Q: The target is an ArsC family subfamily protein from Pseudomonadota, or possibly one domain of it.

Target sequence: MFKLYGIKNCNTVKKSVDWLHSKKIDFEFMDVKKVSLDVVLLKQWVNDLPDGYSWETLVNRSGTTWRKLDDEQKKQADTQSGSFNLIIEKPSIMKRPVITKENHILTIGFNELIFSERLL

Starting binder sequence: NRLLDRLRRQLRRQFRRYVRQNLRGLSRRRRQRELDRALRDAERQYRQFLREQGFDENDPEVEEDVDDFVDDEANEVEDEQ

Predicted complex (target, then binder):
């Protein structure tokens, strides 16, 4: 069973949901503003990432949540543990969607070629 | 809200066209700087549209919608890298 972590009104999440529906793939939606992410799960996620991803991939460094951070908060993202703390405190800073199976990340963000490669 | 959805899609198309046409070939550092500028411009345009439709700038739901719009565009451009 796939889990899709994201925010409901987000365009990338909507595109991902539409794609999964078009392929008749079941998933559980995990609203990151309502479900609490924790360090144990985030560590599990980054321990076995697909090629092309790193722990740094989880943080959106171009969005409004990032731009509103002060310099010390931005410095937290220089480390994995600091990034986890930022994501837990401010879930909107995490890239979305994150699609997992059995608590392992398969995709971060929306990319039709990667979805076809990893979710089918 | 159909009107908001259409306008979001229009702004997203304009933004992505701009990025594809104007940020290609830049160094990583220059590209990031120009992307940040373009995202700020897109945010201003979206806020202006919301004001014209009568939304209250101080409403937390409006702020969240603006943040979601901008964050989505930033995420999608980074995913295309």
């Amino acid at each position: 069973m796939f889990k899709l972590y994201g925010i409901k009104n987000c365009n990338t999440v909507k595109k991902s949901v539409d794609w999964l529906h078009s392929k008749k793939i079941d998933f559980e939606f995990m609203d990151v503003k309502k479900v609490s992410l924790d360090v144990v799960l985030l560590k599990q996620w980054v321990n076995d990432l697909p090629d092309g991803y790193s722990w740094e991939t989880l943080v959106n460094r171009s969005g409004t949540t990032w731009r509103k951070l002060d310099d010390e908060q931005k410095k937290q993202a220089d480390t994995q543990s600091g990034s986890f703390n930022l994501i837990i405190e401010k879930p909107s800073i995490m890239k979305r969607p994150v699609i997992t199976k059995e608590n392992h990340i398969l995709t971060i963000g929306f990319n039709e070629l990667i979805f076809s490669e990893r979710l089918l | 809200n159909r009107l908001l959805d259409r306008l979001r899609r229009q702004l997203r198309r304009q933004f992505r066209r701009y990025v594809r046409q104007n940020l290609r070939g830049l160094s990583r550092r220059r590209r990031q700087r120009e992307l940040d500028r373009a995202l700020r411009d897109a945010e201003r345009q979206y806020r202006q549209f919301l004001r014209e439709q009568g939304f209250d700038e101080n409403d937390p739901e409006v702020e969240e919608d603006v943040d979601d719009f901008v964050d989505d565009e930033a995420n999608e451009v980074e995913d295309e890298q």

A: All structures and effects on binding here are computed estimates that no experiment has tested.

Q: In binder helix 3, E76 hydrogen-bonds to target N11, rests against T12 and forms a salt bridge with K15. Does E76I leave the predicted affinity intact?

A: No, it drops, and the model cannot place the mutant with confidence. Isoleucine can make neither polar contact, and apparently nothing in this design compensates.

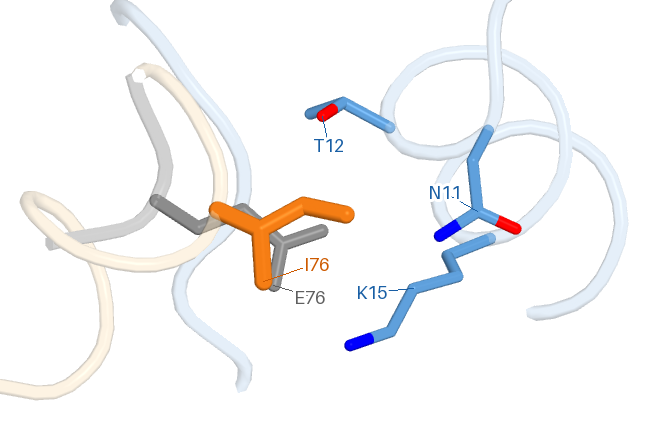
E76I beside target N11, T12 and K15, with the old side chain gray, the new one orange and target residues blue. In every panel, a dashed line is a polar contact in that particular model; the text follows the consensus of the predictions, so the two can differ.

Q: E43, in binder helix 2, forms a salt bridge with target R67. Does modelled binding survive E43G intact?

A: No, it weakens, and no reliable pose emerges. Glycine gives up the charge pair and tends to loosen helices, so either effect could be responsible.

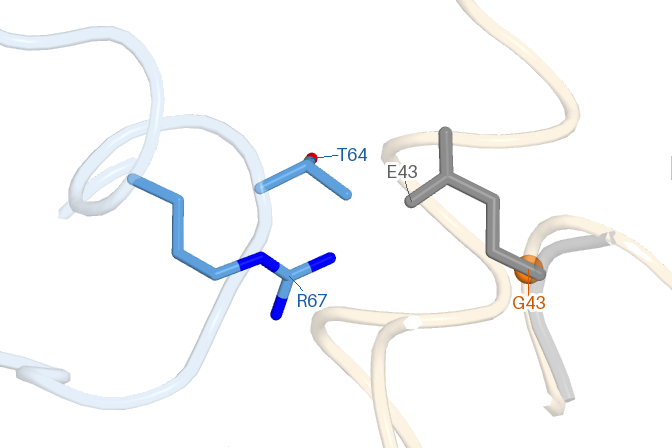
E43G overlaid on the earlier pose, with target T64 and R67.

Q: In binder helix 3, E64 pairs with target K33, D67 hydrogen-bonds to target T64 and pairs with K68, and D79 bonds to the target backbone at F110. Is the E64A, D67N, D79S mutant a predicted improvement?

A: No, it is roughly equal, so the starting binder remains the working design. A64 has no lasting contact, N67 sits against target T64 and hydrogen-bonds to K68, and S79 leans on G109. Binder D71 loses its salt bridge to target R96 but gains hydrogen bonds to T65, which may offset the losses.

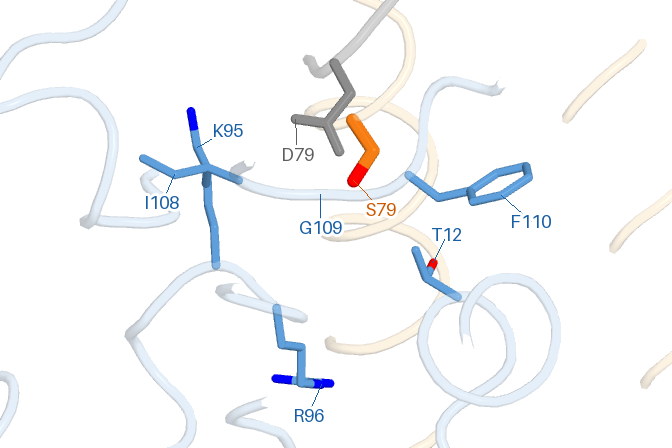
D79S near target K95, G109 and F110.

Q: Binder F55 lies in a loop with no lasting target contact, A74 rests on target S62, and E76 meets N11, T12 and K15. Which is predicted to bind more tightly, the F55Y, A74M, E76R mutant or the working design?

A: The working design; the mutant's placement is uncertain. Arginine might repel target K15 and methionine might crowd S62, but the mutations cannot be judged separately.

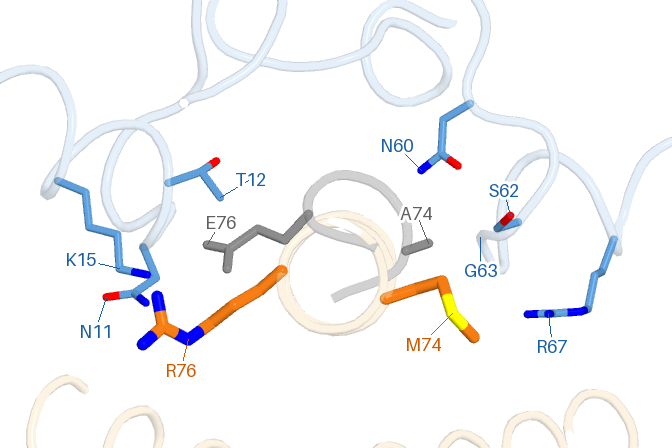
E76R and A74M with target N11, T12, K15 and S62.

Q: N75, in binder helix 3, only grazes target N60, K95 and R96. What happens to predicted binding with N75E?

A: It probably deteriorates, and the pose becomes unreliable. Nearby positive residues evidently do not guarantee that an acid fits. This spot may need a hydrogen-bond donor, which an amide offers and glutamate lacks.

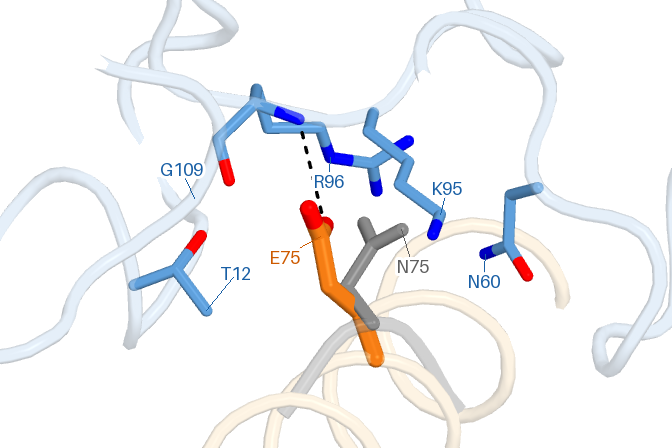
N75E near target N60, K95 and R96.

Q: E78, near the end of binder helix 3, hydrogen-bonds to target S62 and lies against K95 in a salt bridge. Does E78D leave the computed affinity intact?

A: No, it falls, with no convincing pose. Aspartate keeps the charge but is a carbon shorter, which suggests that reach matters.

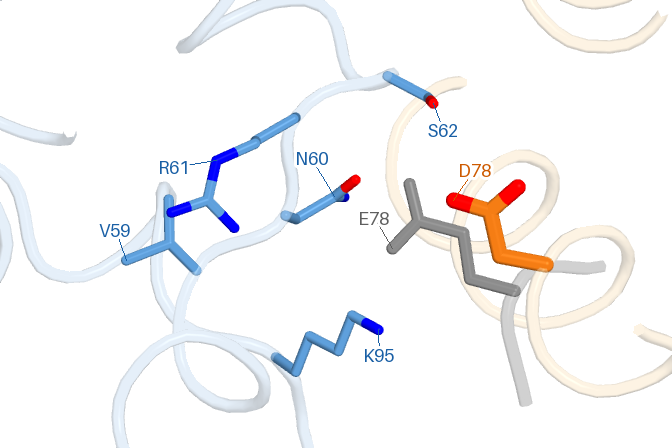
E78D overlaid on the earlier pose, with target S62 and K95.

Q: Does predicted binding survive E78Q, which replaces that same partner of target S62 and K95?

A: No, it weakens, and the mutant cannot be placed reliably. Glutamine has the reach but no charge, so this design seems to need both.

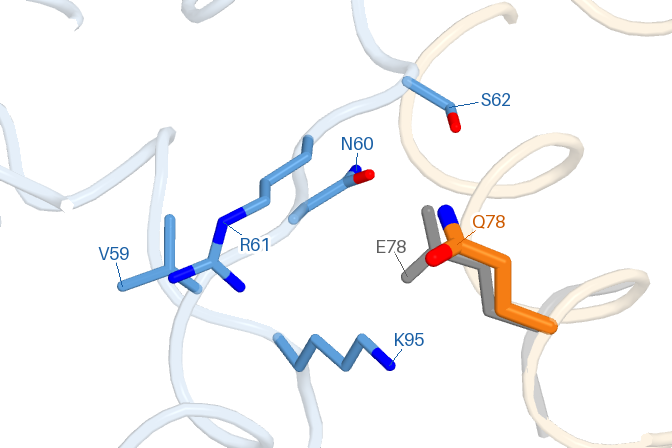
E78Q overlaid on the earlier pose, beside target S62 and K95.

Q: Binder L39, in helix 2, packs against target S62. In helix 3, D68 brushes target I7, N9, K33 and R96, and V70 rests on target T64. Is the L39T, D68Y, V70H mutant expected to improve on the working design?

A: No, it is a step backward, without a trustworthy pose. It trades hydrophobic side chains for polar ones and a small acid for a bulky ring, and any of these could be the cause.

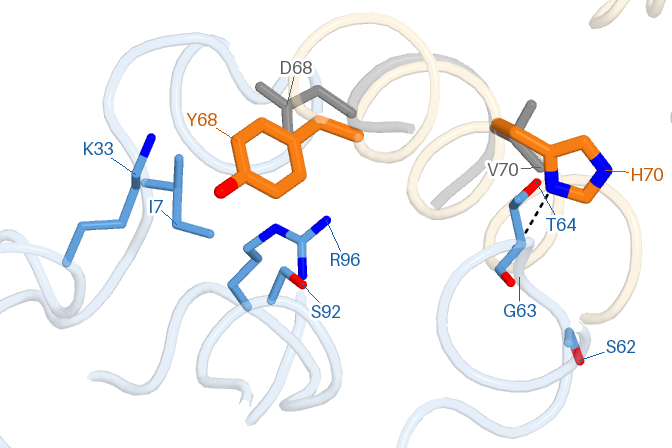
D68Y and V70H with target I7, K33, T64 and R96.

Q: E78K puts lysine where the binder's glutamate meets target S62 and K95. Which binds more tightly in the model, this mutant or the working design?

A: The working design. The mutant finds no dependable pose, plausibly because lysine turns attraction to target K95 into repulsion.

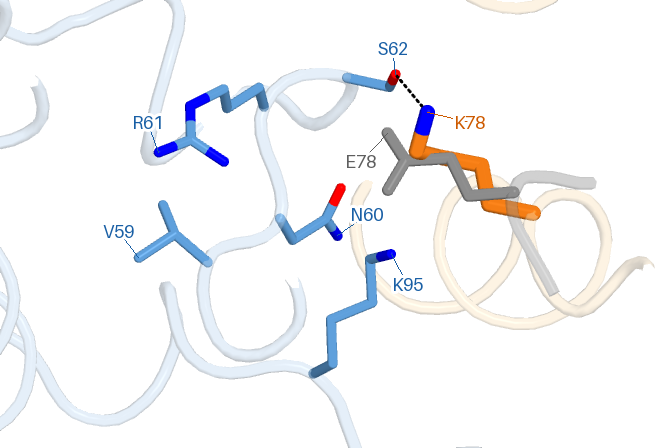
E78K near target S62 and K95.

Q: R12, in binder helix 1, lies against target N11. Binder N75 skims N60, K95 and R96, and E76 engages N11, T12 and K15. What happens to predicted binding with R12A, N75Q and E76I together?

A: It improves greatly, and this mutant becomes the working design. A12 hardly reaches target N11, Q75 packs against K95 and hydrogen-bonds to the R96 backbone, and I76 rests on T12. Binder D68 also settles against target I7, while some polar contacts elsewhere disappear.

Glutamine's extra length may bring its amide within reach of the target backbone, but the gain belongs to the combination. E76I alone is unfavorable, so its effect seems to depend on the accompanying mutations.

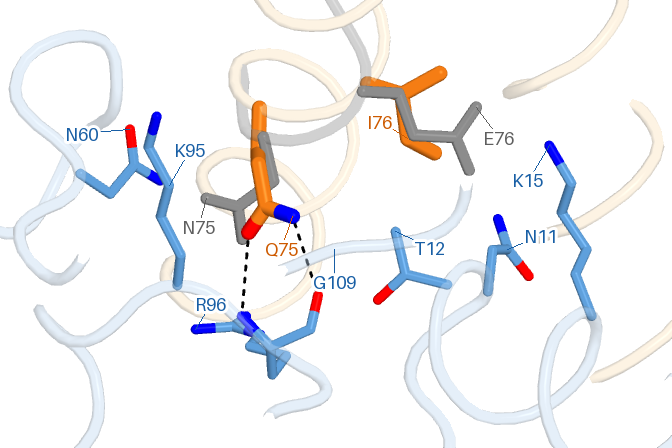
N75Q and E76I with target N11, T12, K15, K95 and R96.

Q: Binder V70 packs against target T64. Does V70L leave the predicted affinity intact?

A: No, it drops sharply, and the pose is no longer reliable. Leucine is only slightly larger and may fit poorly among its present neighbors, but the contacts do not explain so large a loss.

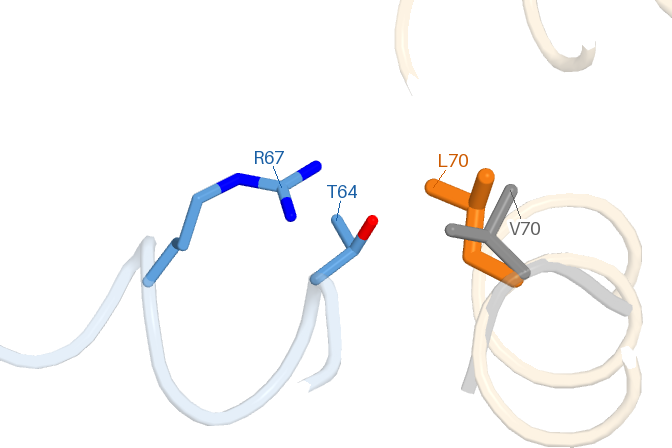
V70L overlaid on the earlier pose, with target T64 and R67.

Q: D71, in binder helix 3, packs against target G63 and T65 and hydrogen-bonds to N60, the T64 and T65 backbone, and the T65 side chain. Does modelled binding survive D71Y?

A: No, it weakens greatly, leaving no credible pose. A small carboxylate is well suited to accepting hydrogen bonds from neighboring backbone amides, and a tyrosine ring probably neither fits nor replaces them.

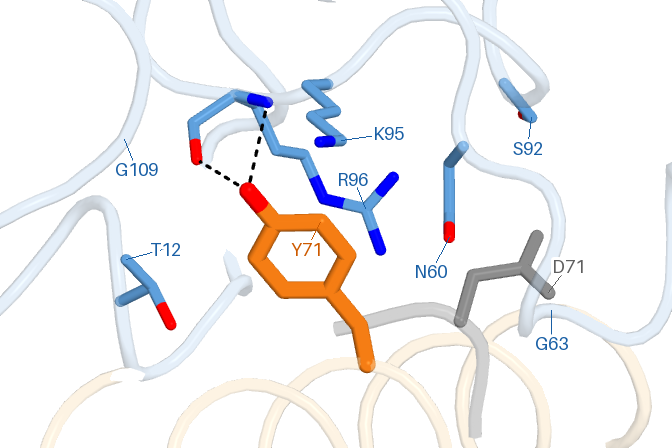
D71Y among target N60, G63, S92 and R96.

Q: Next along the binder, D72 sits against target C10 and T12, bonds to the N11 and T12 backbone and the T12 side chain, and pairs with R96. Is D72S a predicted improvement?

A: No, it is roughly equal, and D72 stays. Serine keeps the packing on target C10 and the backbone bonds but loses the salt bridge. A small hydrogen-bond acceptor seems to matter more here than charge.

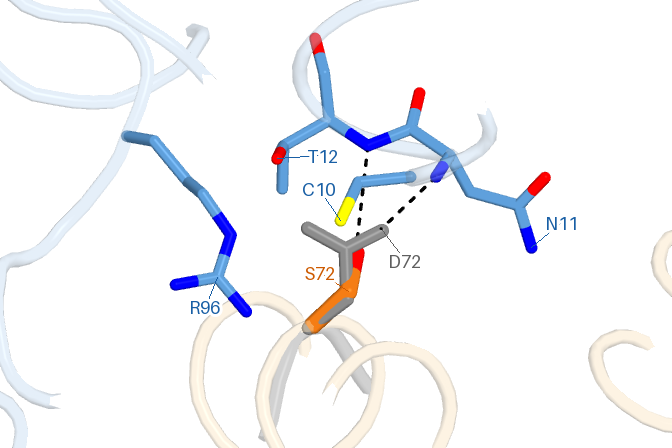
D72S with target C10, N11, T12 and R96.

Q: Binder D79 now forms a salt bridge with target K95. Which is expected to bind more tightly, the D79N mutant or the working design?

A: The working design. N79 only brushes target K95 and G109. Losing the charge may be the cost in this setting, although the earlier mutant containing D79S holds level without it.

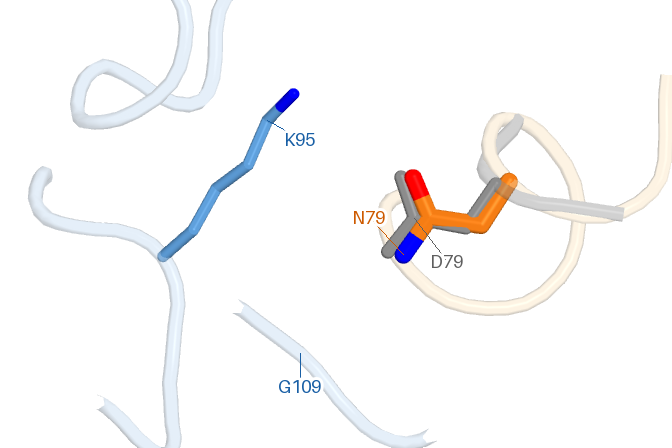
D79N beside target K95 and G109.

Q: Binder D67 rests on target T64 and forms a salt bridge with K68. What happens to predicted binding with D67V?

A: It probably improves, and the mutation joins the working design. V67 lightly touches target T64, T65, K68 and S92, while binder V70 eases off T64. These contacts do not explain the gain well. Perhaps a nonpolar side chain is cheaper to bury beside the threonines than a charged one.

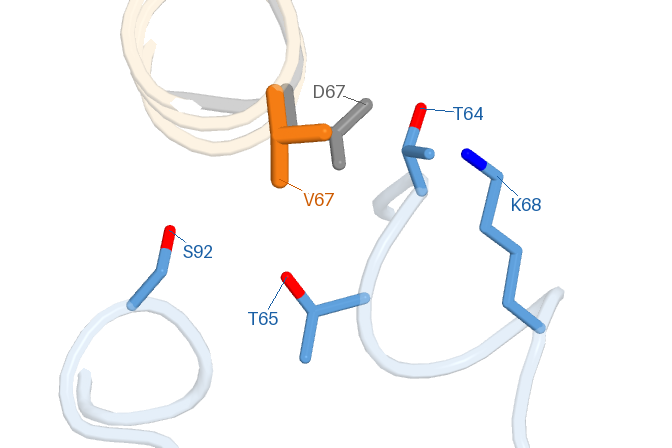
D67V with target T64, T65, K68 and S92.

Q: Binder V70 now only grazes target T64. Does V70L leave the computed affinity intact in this design?

A: Predicted affinity actually increases, and L70 is carried forward. Leucine itself makes little contact with target T64, but binder L39 now packs on target G63 and binder E43 gains a salt bridge with K68, while a few contacts elsewhere fade.

Only D67V separates this mutant from the earlier, unfavorable V70L. Binder positions 67 and 70 are about a helical turn apart, so valine may let the leucine settle differently.

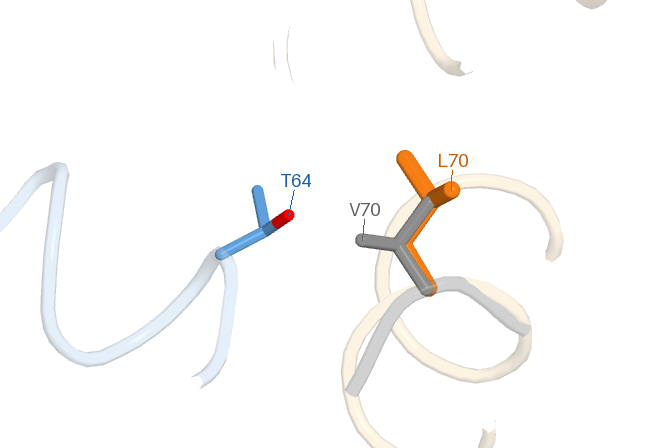
V70L beside target T64.

Q: Binder D71 now hydrogen-bonds to target S92 as well as N60, T64 and T65. Does predicted binding survive D71Y here?

A: No, it again weakens greatly, with no reliable placement. The same result in both settings suggests that this site needs a compact hydrogen-bond acceptor.

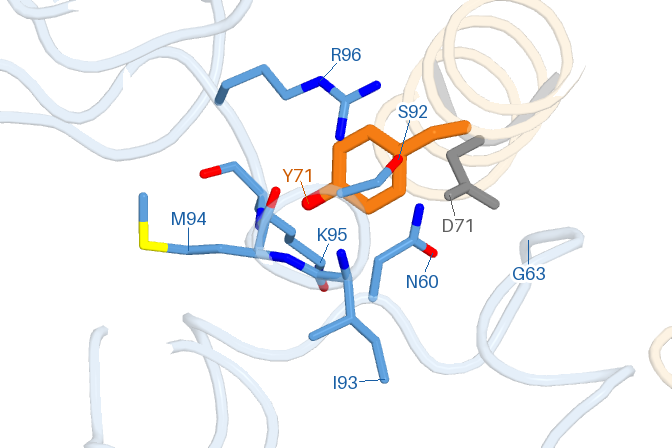
D71Y overlaid on the earlier pose, with target N60, G63, S92 and R96.

Q: Binder Q75 lies against target K95 and hydrogen-bonds to the R96 backbone. Is Q75A a predicted improvement?

A: No, it is a large step backward. The binder adopts a different pose, in which A75 makes a backbone hydrogen bond with target K33. Alanine has neither the length nor the amide, which suggests that glutamine holds helix 3 in register.

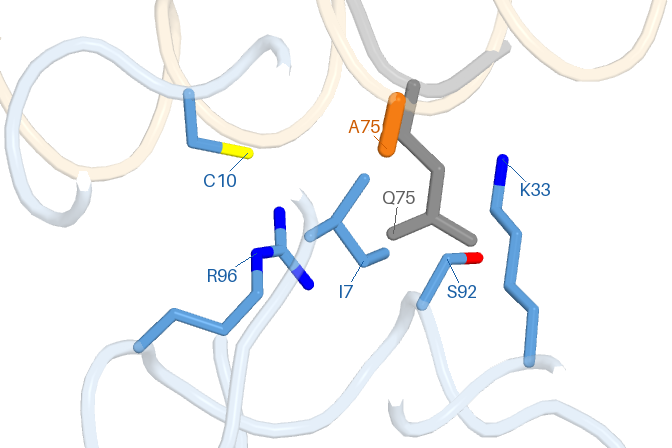
Q75A with the old binder overlaid on the new pose, near target I7, C10, K33 and R96.

Q: Binder D79 pairs with target K95. Which binds more tightly in the model, the D79E mutant or the working design?

A: Neither; they look equivalent, and D79 stays. E79 loses the salt bridge and only skims target I108, G109 and F110. Taken with D79N, this hints that negative charge here matters more than that particular pairing.

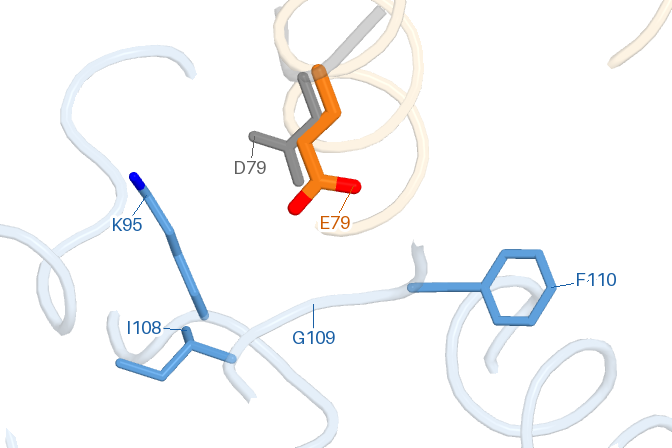
D79E near target K95, I108, G109 and F110.

Q: Which design is best overall?

A: The one carrying R12A, D67V, V70L, N75Q and E76I. Its interface is modelled with confidence, and its predicted binding is far better than the starting binder's.

Final sequence: NRLLDRLRRQLARQFRRYVRQNLRGLSRRRRQRELDRALRDAERQYRQFLREQGFDENDPEVEEDVVDFLDDEAQIVEDEQ

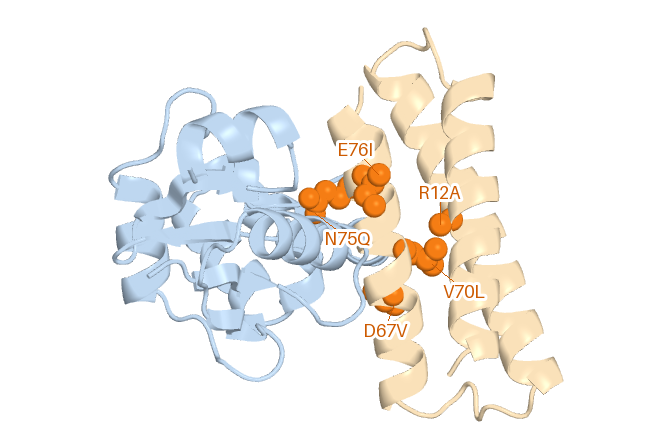
The final complex, with the target pale blue, the binder pale orange and side chains that differ from the start as orange spheres.

Q: What does this target want from a binder?

A: The predictions favor an acid-rich helix 3 that hydrogen-bonds to the target's backbone. Binder D71 bonds to target T64 and T65, Q75 reaches the R96 backbone, and a small acceptor at binder position 72, aspartate or serine, meets target N11 and T12.

Around that core, acids complement the target's positive residues: binder E43 pairs with target R67 and K68, E63 with K68, E64 and D68 with K33, and D79 with K95. Glutamate is preferred at binder position 78, beside target S62, at least in the starting design. Nonpolar side chains suit binder positions 67, 70 and 76, near the target's threonines, but L70 is favored only with V67, and I76 only alongside R12A and N75Q.

The predictions argue against tyrosine at binder position 71, alanine or glutamate at 75, glycine at 43, asparagine at 79, and shortening, neutralizing or reversing the acid at 78. They also favor retesting a mutation once its neighbors have changed.